The target is a DUF2237 domain-containing protein from Acinetobacter.

Target sequence: MSIHPDPAINRLNVLGEPLSSCCFDPITGYFRNGFCHTATTDLGQHTVCAQMTSEFLSFSQKTGNDLITPLPEVGFPGLKPGDFWCICVTRWVEAYQEGFAPPVKVQACHQAMLSYVPLDVIMEYAV

Starting minibinder: QPLSPEEVYEIIAKEFLKLLKRYFKGEITRKEAIEQFKEILEPYKDYKGISSKEILKEFARQII

This is the structural model for those sequences.
């Protein structure tokens, strides 16, 4: 059995480079620090820095992942097309499987995304 | 006899994880998970040493 690094601990992107920031306005990330950092406590694996599209937002709303409606009680401002957000990797995969995957800022996608999505697929969605 | 803050946090932590597991299994939506967690927190809103608002924010960070 091979021992390999747990990508959820490091701060590298899917290219093996230092993880770049995703977005500070709206401020995103599991830690709300503008980066798609992750940790073992990040059960949702918020590793994908995605640029919101109308199609992805509509699909997400219909599939129980409403990113449009503000939730001010928890500091979530609601997202519009063009906004960047660190989304759950499985939500990106779900959208990809249905033809609604949004583009991603590759330099800001955490290396742990590679456990779900091959790099060549990620690069097809690069912005 | 009122529960201690430690006992309340243990109850809340168990419900937190139970709801997240249901959410990640696709059994409930994000809206349902948040609303159900708000209902779980309601009995403890007036407990000294418990910040229901901050606990709700932590829950939301797992799914938003």
């Amino acid at each position: 059995m091979s021992i390999h690094p747990d990508p959820a601990i490091n701060r590298l992107n899917v290219l093996g480079e230092p993880l770049s920031s995703c977005c500070f306005d709206p401020i995103t990330g599991y830690f709300r620090n503008g980066f798609c950092h992750t940790a073992t406590t990040d059960l949702g694996q918020h590793t994908v820095c995605a640029q919101m599209t109308s199609e992805f937002l509509s699909f997400s709303q219909k599939t129980g992942n409403d990113l449009i409606t503000p939730l001010p009680e928890v500091g979530f401002p609601g997202l519009k097309p063009g906004d960047f957000w660190c989304i759950c990797v499985t939500r990106w995969v779900e959208a990809y499987q249905e033809g609604f995957a949004p583009p991603v800022k590759v330099q800001a996608c955490h290396q742990a995304m590679l456990s779900y999505v091959p790099l060549d697929v990620i690069m097809e969605y690069a912005v | 006899q009122p529960l201690s803050p430690e006992e309340v946090y243990e109850i809340i932590a168990k419900e937190f994880l139970k709801l997240l597991k249901r959410y990640f299994k696709g059994e409930i939506t994000r809206k349902e998970a948040i609303e159900q967690f708000k209902e779980i927190l309601e009995p403890y809103k007036d407990y000294k040493g418990i910040s229901s608002k901050e606990i709700l924010k932590e829950f939301a960070r797992q799914i938003i």

Every structure and every effect on binding described here comes from computation, not experiment.

## Round 1: L56R and I64V

In the starting binder, L56 packs against target V74, while the terminal I64 rests on target F76 and W85 and makes a backbone hydrogen bond to W85. Here's what L56R with I64V does in the prediction: it lowers affinity. No reliable bound arrangement emerges, so the new contacts are unknown. Adding charge beside one hydrophobic contact while trimming another may be the cause. The start remains the working design.

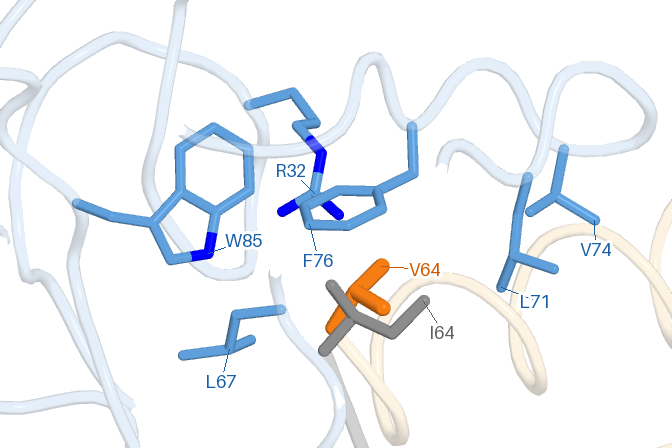
I64V near target V74, F76 and W85, with the old side chain gray, the new one orange and target residues blue. Here and below, any dashes link polar atoms that lie close in one sampled model; the description keeps to bonds found in a majority of the models.

## Round 2: Y23A and K38R

Binder Y23 hydrogen-bonds to target R91, and K38 packs and forms a salt bridge with target E73. If Y23A and K38R are engineered in, the target is expected to find the binder a looser partner. A23 bonds to R91 through its backbone, and R38 keeps the bridge without the packing. Binder L56 also leaves target V74, so thinner packing may explain why the pair is dropped.

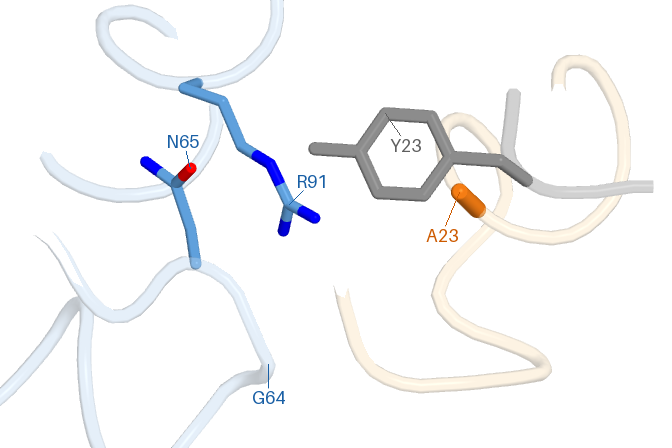
Y23A beside target G64, N65 and R91.

## Round 3: A60R and R61Q

On the binder's third helix, A60 sits against target V74, and R61 lies on target Y30 and R32 with a backbone hydrogen bond to H46. Together, A60R and R61Q are predicted to strongly disfavor binding. The complex cannot be modelled with confidence, and neither is kept. Arginine may be too large for the space alanine fills, though the shorter side chain at 61 could also matter.

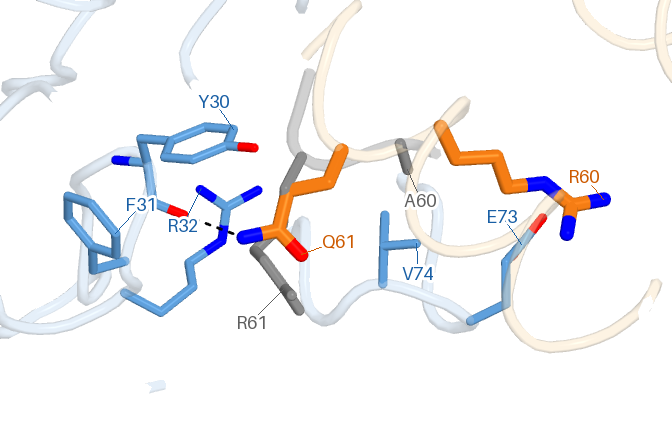
A60R and R61Q near target Y30, R32 and V74.

## Round 4: Y23E and K57R

Binder Y23 bonds to target R91, and K57 leans on target V74. Introduced into the working design, Y23E and K57R produce essentially no net change in computed binding. E23 only grazes target G64 and R91, despite the opposite charge on R91, while R57 still packs on V74. The tyrosine's bond seems dispensable here, but the working design stays as it is.

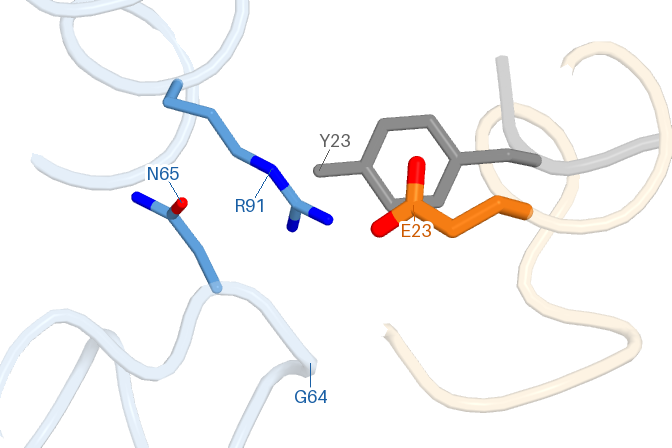
Y23E with target G64, N65 and R91.

## Round 5: R30Q and I64R

Binder R30, on the second helix, hydrogen-bonds to target N65 and the backbones of G64 and D66. Binder I64 covers target F76 and W85. Think of R30Q with I64R as a predicted downgrade to binding. Q30 preserves those bonds, while R64 bonds to the target backbone at D66 and T69 and packs on L71 and F76. Packing on W85 is lost, as is that of binder T29 on target G64, which may outweigh the added bonds. Both are discarded.

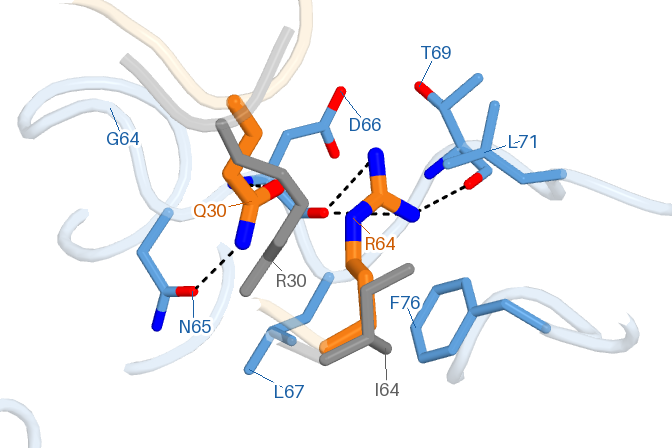
R30Q and I64R among target G64, N65, D66, T69, L71 and F76.

## Round 6: Y23W and I64E

Binder Y23 meets target R91, and I64 lies on target F76 and W85. Applied to this binder, Y23W and I64E are predicted to be roughly neutral. W23 bonds to the target's G64 backbone and spreads over N65, C88 and R91. E64 forms a salt bridge with target R32 and bonds to H46, W85 and C88. Binder R30 loses target N65, however, so gains and losses may cancel. Neither is adopted.

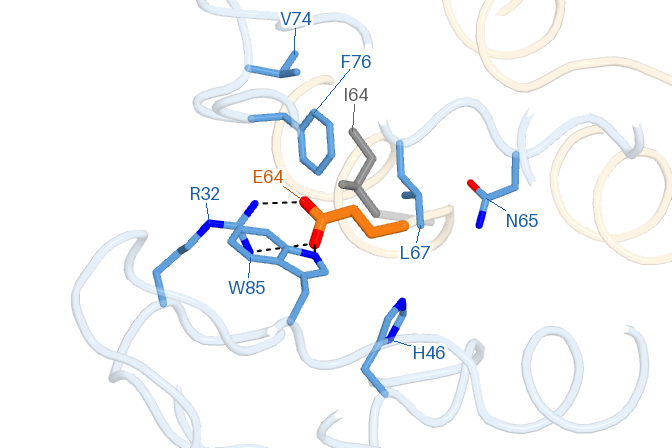
I64E near target R32, H46, F76 and W85.

## Round 7: R30N and K57I

Binder R30 grips the target loop from G64 to D66, and K57 touches target V74. Here's what R30N with K57I does to modelled affinity: it raises it greatly. N30 keeps the bonds to the G64 and D66 backbones, and neighboring binder K31 gains a salt bridge with D66. I57 packs on V74. A compact polar residue probably fits the loop better, and isoleucine suits a valine partner, but their shares cannot be separated. Both enter the working design.

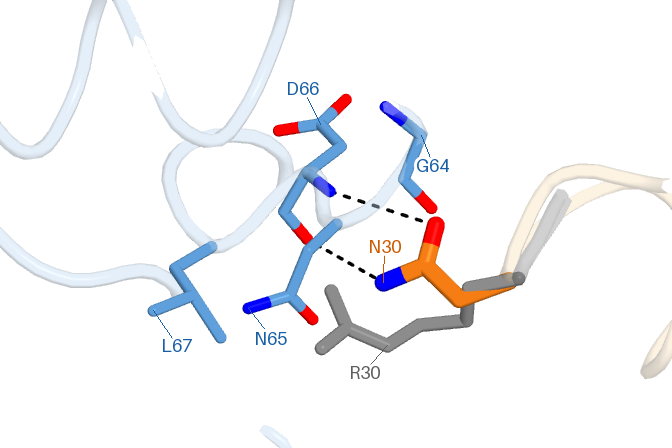
R30N against target G64, N65, D66 and L67.

## Round 8: L17E and I64E

Binder L17, on the first helix, just brushes target L43. Binder I64 now packs on target F76 and keeps its backbone bond to W85. With L17E and I64E built in, the target should find a looser partner, according to the prediction. E17 makes no lasting contact, and E64 pairs with target R32 but loses the W85 bond. That loss, or a charge next to hydrophobic L43, could be responsible. The pair is set aside.

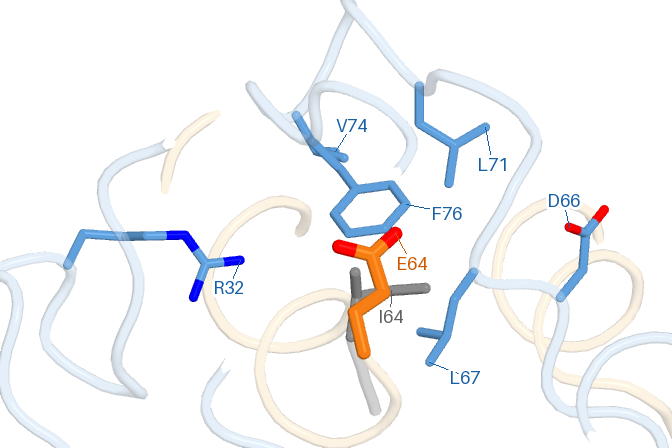
I64E beside target R32 and F76.

## Round 9: E35L and E58M

Binder E35 sits near the like charge of target E73, and E58 touches target M1. The combination of E35L and E58M has a neutral influence on computed binding. Neither new side chain holds a target contact. Relief of repulsion may offset the lost packing, or both may matter little. The working design is unchanged.

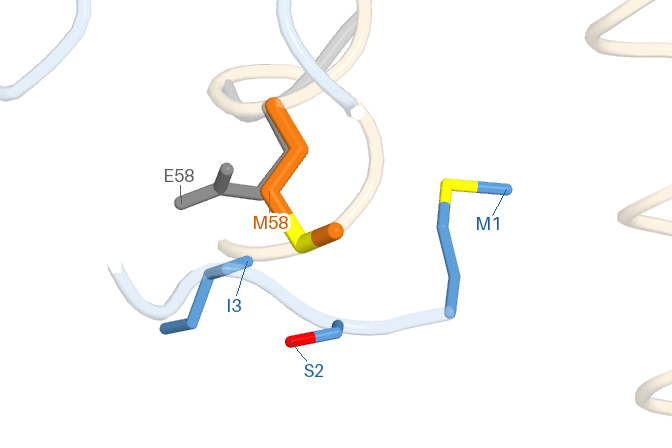
E58M near target M1, S2 and I3.

## Round 10: N30H and I57L

Binder N30 bonds to the target backbone at G64 and D66, and I57 rests on target V74. Introduced into the working design, N30H and I57L produce a large loss in predicted binding. Both new residues keep those contacts, but binder K31 loses its packing and salt bridge with target D66. The histidine ring may shift its neighbor, or leucine may fit V74 less well. Neither is retained.

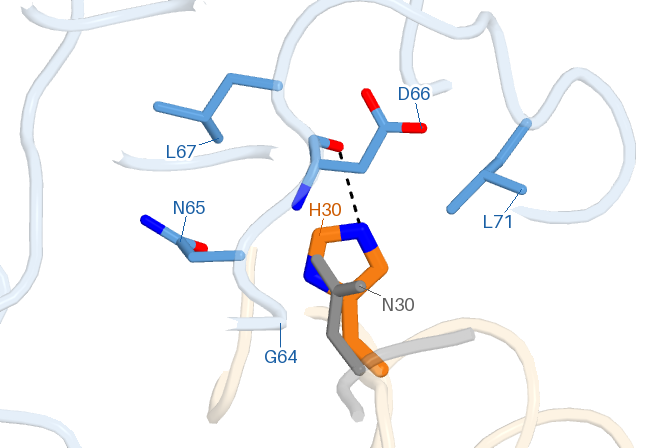
N30H with target G64, N65 and D66.

## Round 11: N30Y and Q62K

Binder N30 sits on the target's G64 loop. Binder Q62 packs on target Y30 and L43 and hydrogen-bonds to Y30, T41, L43 and H46. Think of N30Y with Q62K as a major downgrade to modelled binding. No trustworthy placement of the binder is found, and the pair is dropped. A ring may crowd the loop, and lysine may bring an unpaired charge into the glutamine's site.

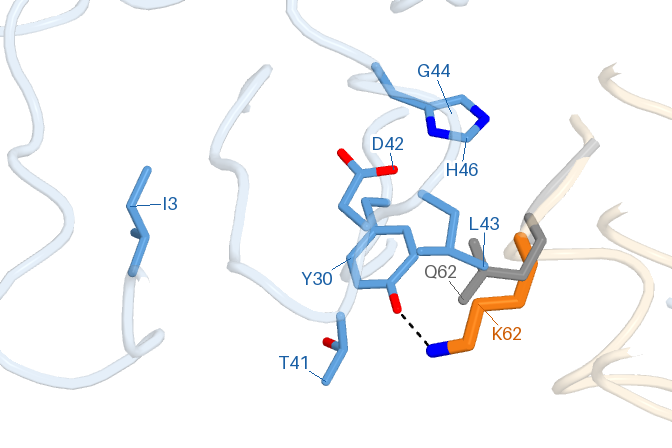
Q62K among target Y30, T41, L43 and H46.

## Round 12: L17Y and K31L

Binder L17 scarcely reaches target L43, while K31 packs and pairs with target D66. Applied together, L17Y and K31L are predicted to be beneficial for binding. Y17 now packs on L43, and L31 spans target D66, T69 and L71. Broader nonpolar contact apparently more than repays the lost salt bridge, although neither mutation is tested alone. Both join the working design.

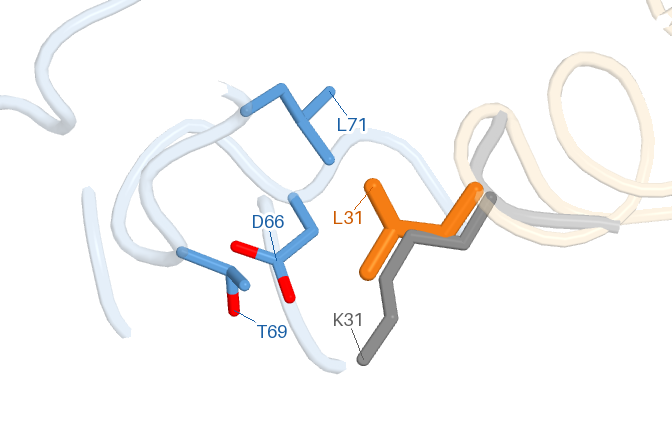
K31L against target D66, T69 and L71.

## Round 13: Q36I and Q62L

Binder Q36 has no regular target partner, whereas Q62 bonds to target Y30, T41, L43 and H46. Here's what Q36I with Q62L does to predicted affinity: it leaves it about the same. I36 stays out of contact. L62 packs on target Y30, D42 and L43, keeping only the backbone bond to H46, so packing seems able to replace the other bonds. Neither is carried forward.

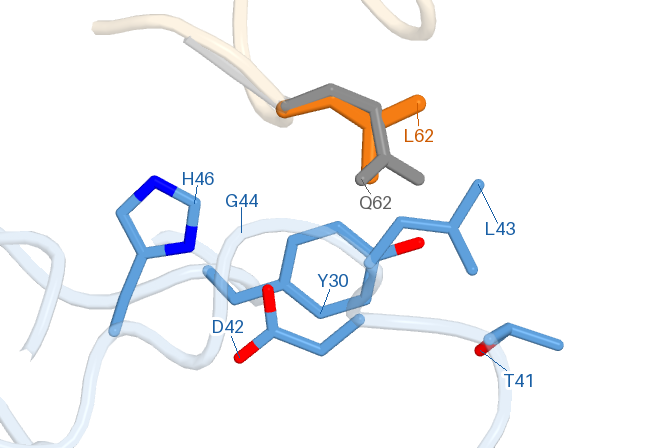
Q62L with target Y30, D42, L43 and H46.

## Round 14: F24H and R61K

Binder F24 covers target L43 and G44. Binder R61 packs on target Y30 and R32, close to the latter's positive charge. If F24H and R61K are engineered in, the target is expected to find a largely unchanged partner. H24 loses contact, while K61 keeps the packing and the backbone bond to target H46 without the close like charges. These effects may balance, and the working design stands.

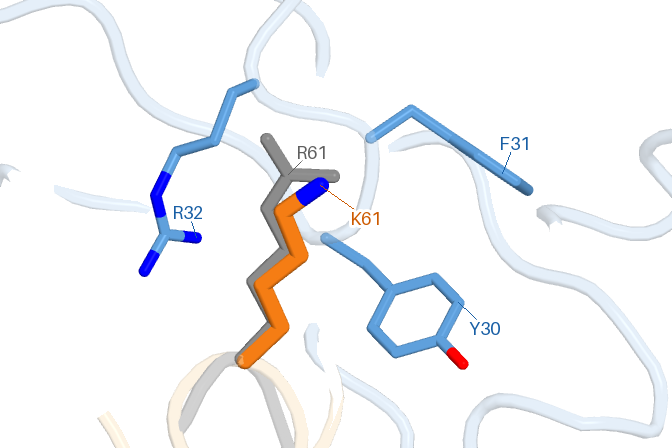
R61K beside target Y30, F31 and R32.

## Round 15: Y23W and K38F

Binder Y23 bonds to target R91, and K38 bridges to target E73. In the model, Y23W with K38F heavily disfavors binding. W23 again contacts target G64, N65, C88 and R91, but F38 finds no stable partner. Since Y23W belonged to a neutral pair in round 6, the lost salt bridge is the likelier cause, though the background differs. Both are discarded.

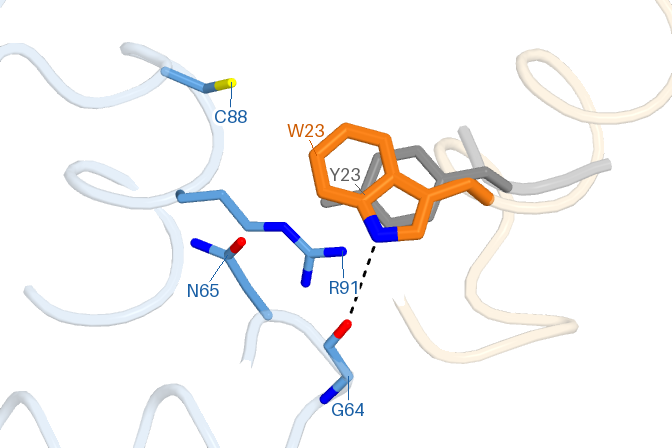
Y23W near target G64, N65, C88 and R91.

## Round 16: N30R and I34Y

Binder N30 fits against target G64, N65 and D66, and I34 lightly touches target L71. Introduced into the working design, N30R and I34Y produce a loss in computed binding. R30 still bonds to the loop but approaches the like charge of target R91. Y34 packs on target L71 and V74, while binder L31 loses T69 and L71. Repulsion and displacement of L31 are both plausible causes, and the pair is not kept.

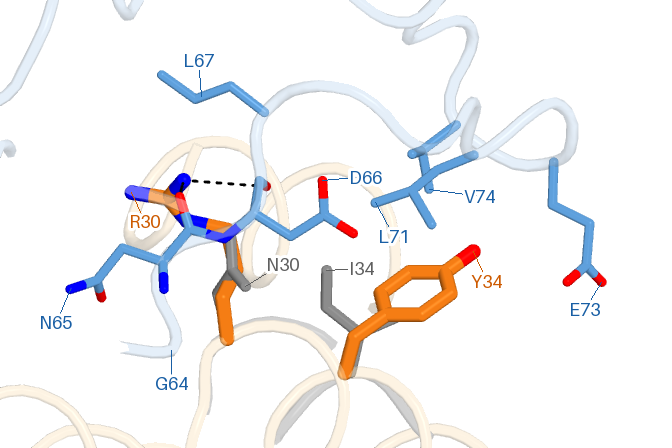
N30R and I34Y with target G64, N65, D66, L71 and V74.

## Round 17: F16D and E58I

Binder F16 and E58 both touch target M1. Think of F16D with E58I as neutral for predicted binding. D16 lets go of M1, while I58 keeps the contact. As in round 9, the target's N-terminus appears to contribute little. The working design stays.

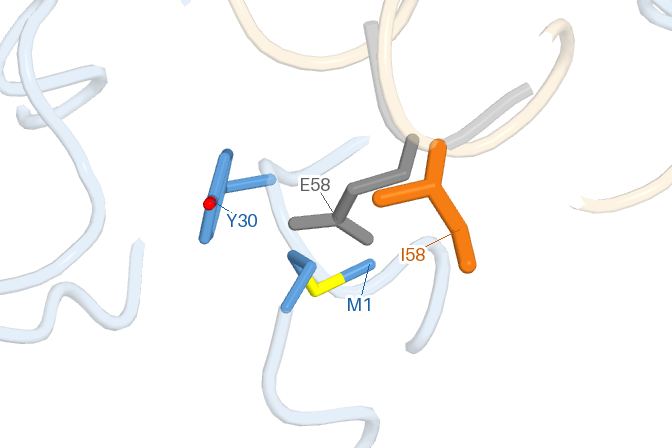
E58I near target M1 and Y30.

## Round 18: L31A and I34N

Binder L31 packs across target D66, T69 and L71, with I34 at the edge of L71. Applied to this binder, L31A and I34N are predicted to be detrimental. A31 loses all of that packing, and the new hydrogen bond from N34 to target E73 apparently cannot compensate. Neither is adopted.

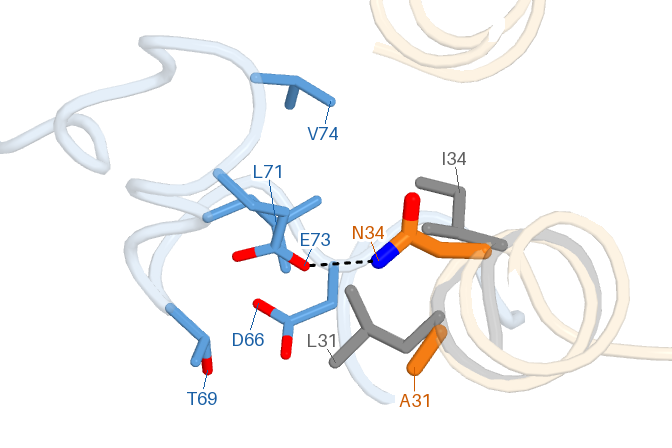
L31A and I34N near target D66, T69, L71 and E73.

## Round 19: P43E and Q62L

Binder P43 lies in a loop without steady target contact, and Q62 bonds to target Y30, T41, L43 and H46. Here's what P43E with Q62L does to modelled affinity: it keeps it about level. E43 remains unengaged, and L62 repeats its round 13 contacts, again suggesting that packing can stand in for hydrogen bonds. The working design is unchanged.

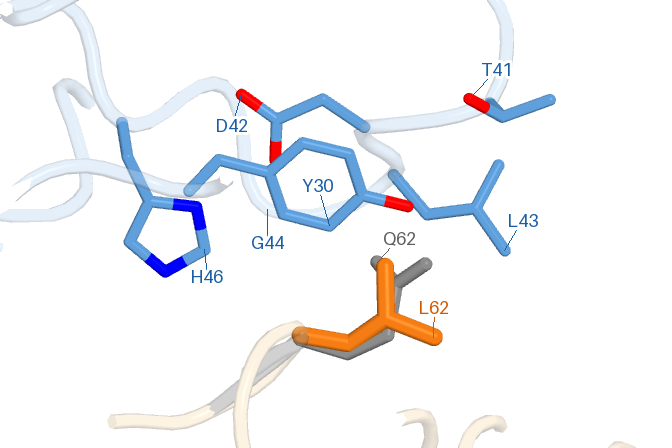
Q62L among target Y30, D42, L43 and H46.

## What the target wants

The best design is that of round 12, carrying L17Y, R30N, K31L and K57I. It has a confidently modelled interface and is predicted to bind far better than the start.

Final sequence: QPLSPEEVYEIIAKEFYKLLKRYFKGEITNLEAIEQFKEILEPYKDYKGISSKEILIEFARQII

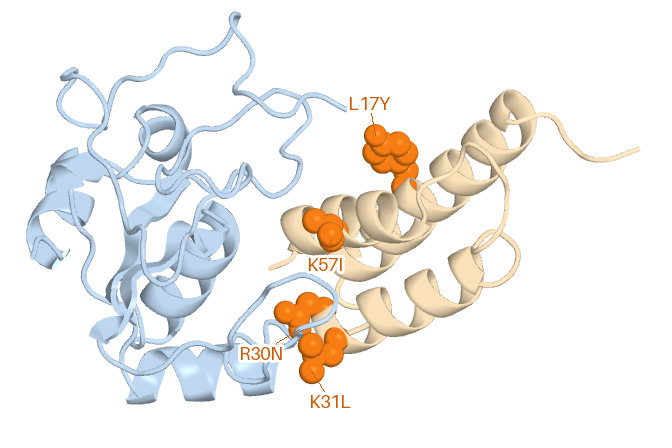
The final complex, with the target pale blue, the binder pale orange and side chains that differ from the start as orange spheres.

Mutations come in pairs, so preferences at single positions are inferences. The predictions favor a compact asparagine at binder position 30, against the target loop from G64 to D66, followed by leucine at 31 to cover target T69 and L71. They favor tyrosine at binder 17 on target L43, and nonpolar L56, I57 and small A60 around target V74. Binder K38 is best left paired with target E73, and I64 on target F76 with its backbone bonded to W85.

Binder positions 61 and 62 hold the region around target Y30 and H46, with arginine or lysine tolerated at 61 and glutamine or leucine at 62. Binder positions 16 and 58, by target M1, look permissive. The predictions argue against rings or arginine at binder 30, arginine at 56 or 60, lysine at 62, and giving up nonpolar packing merely to add polar contacts.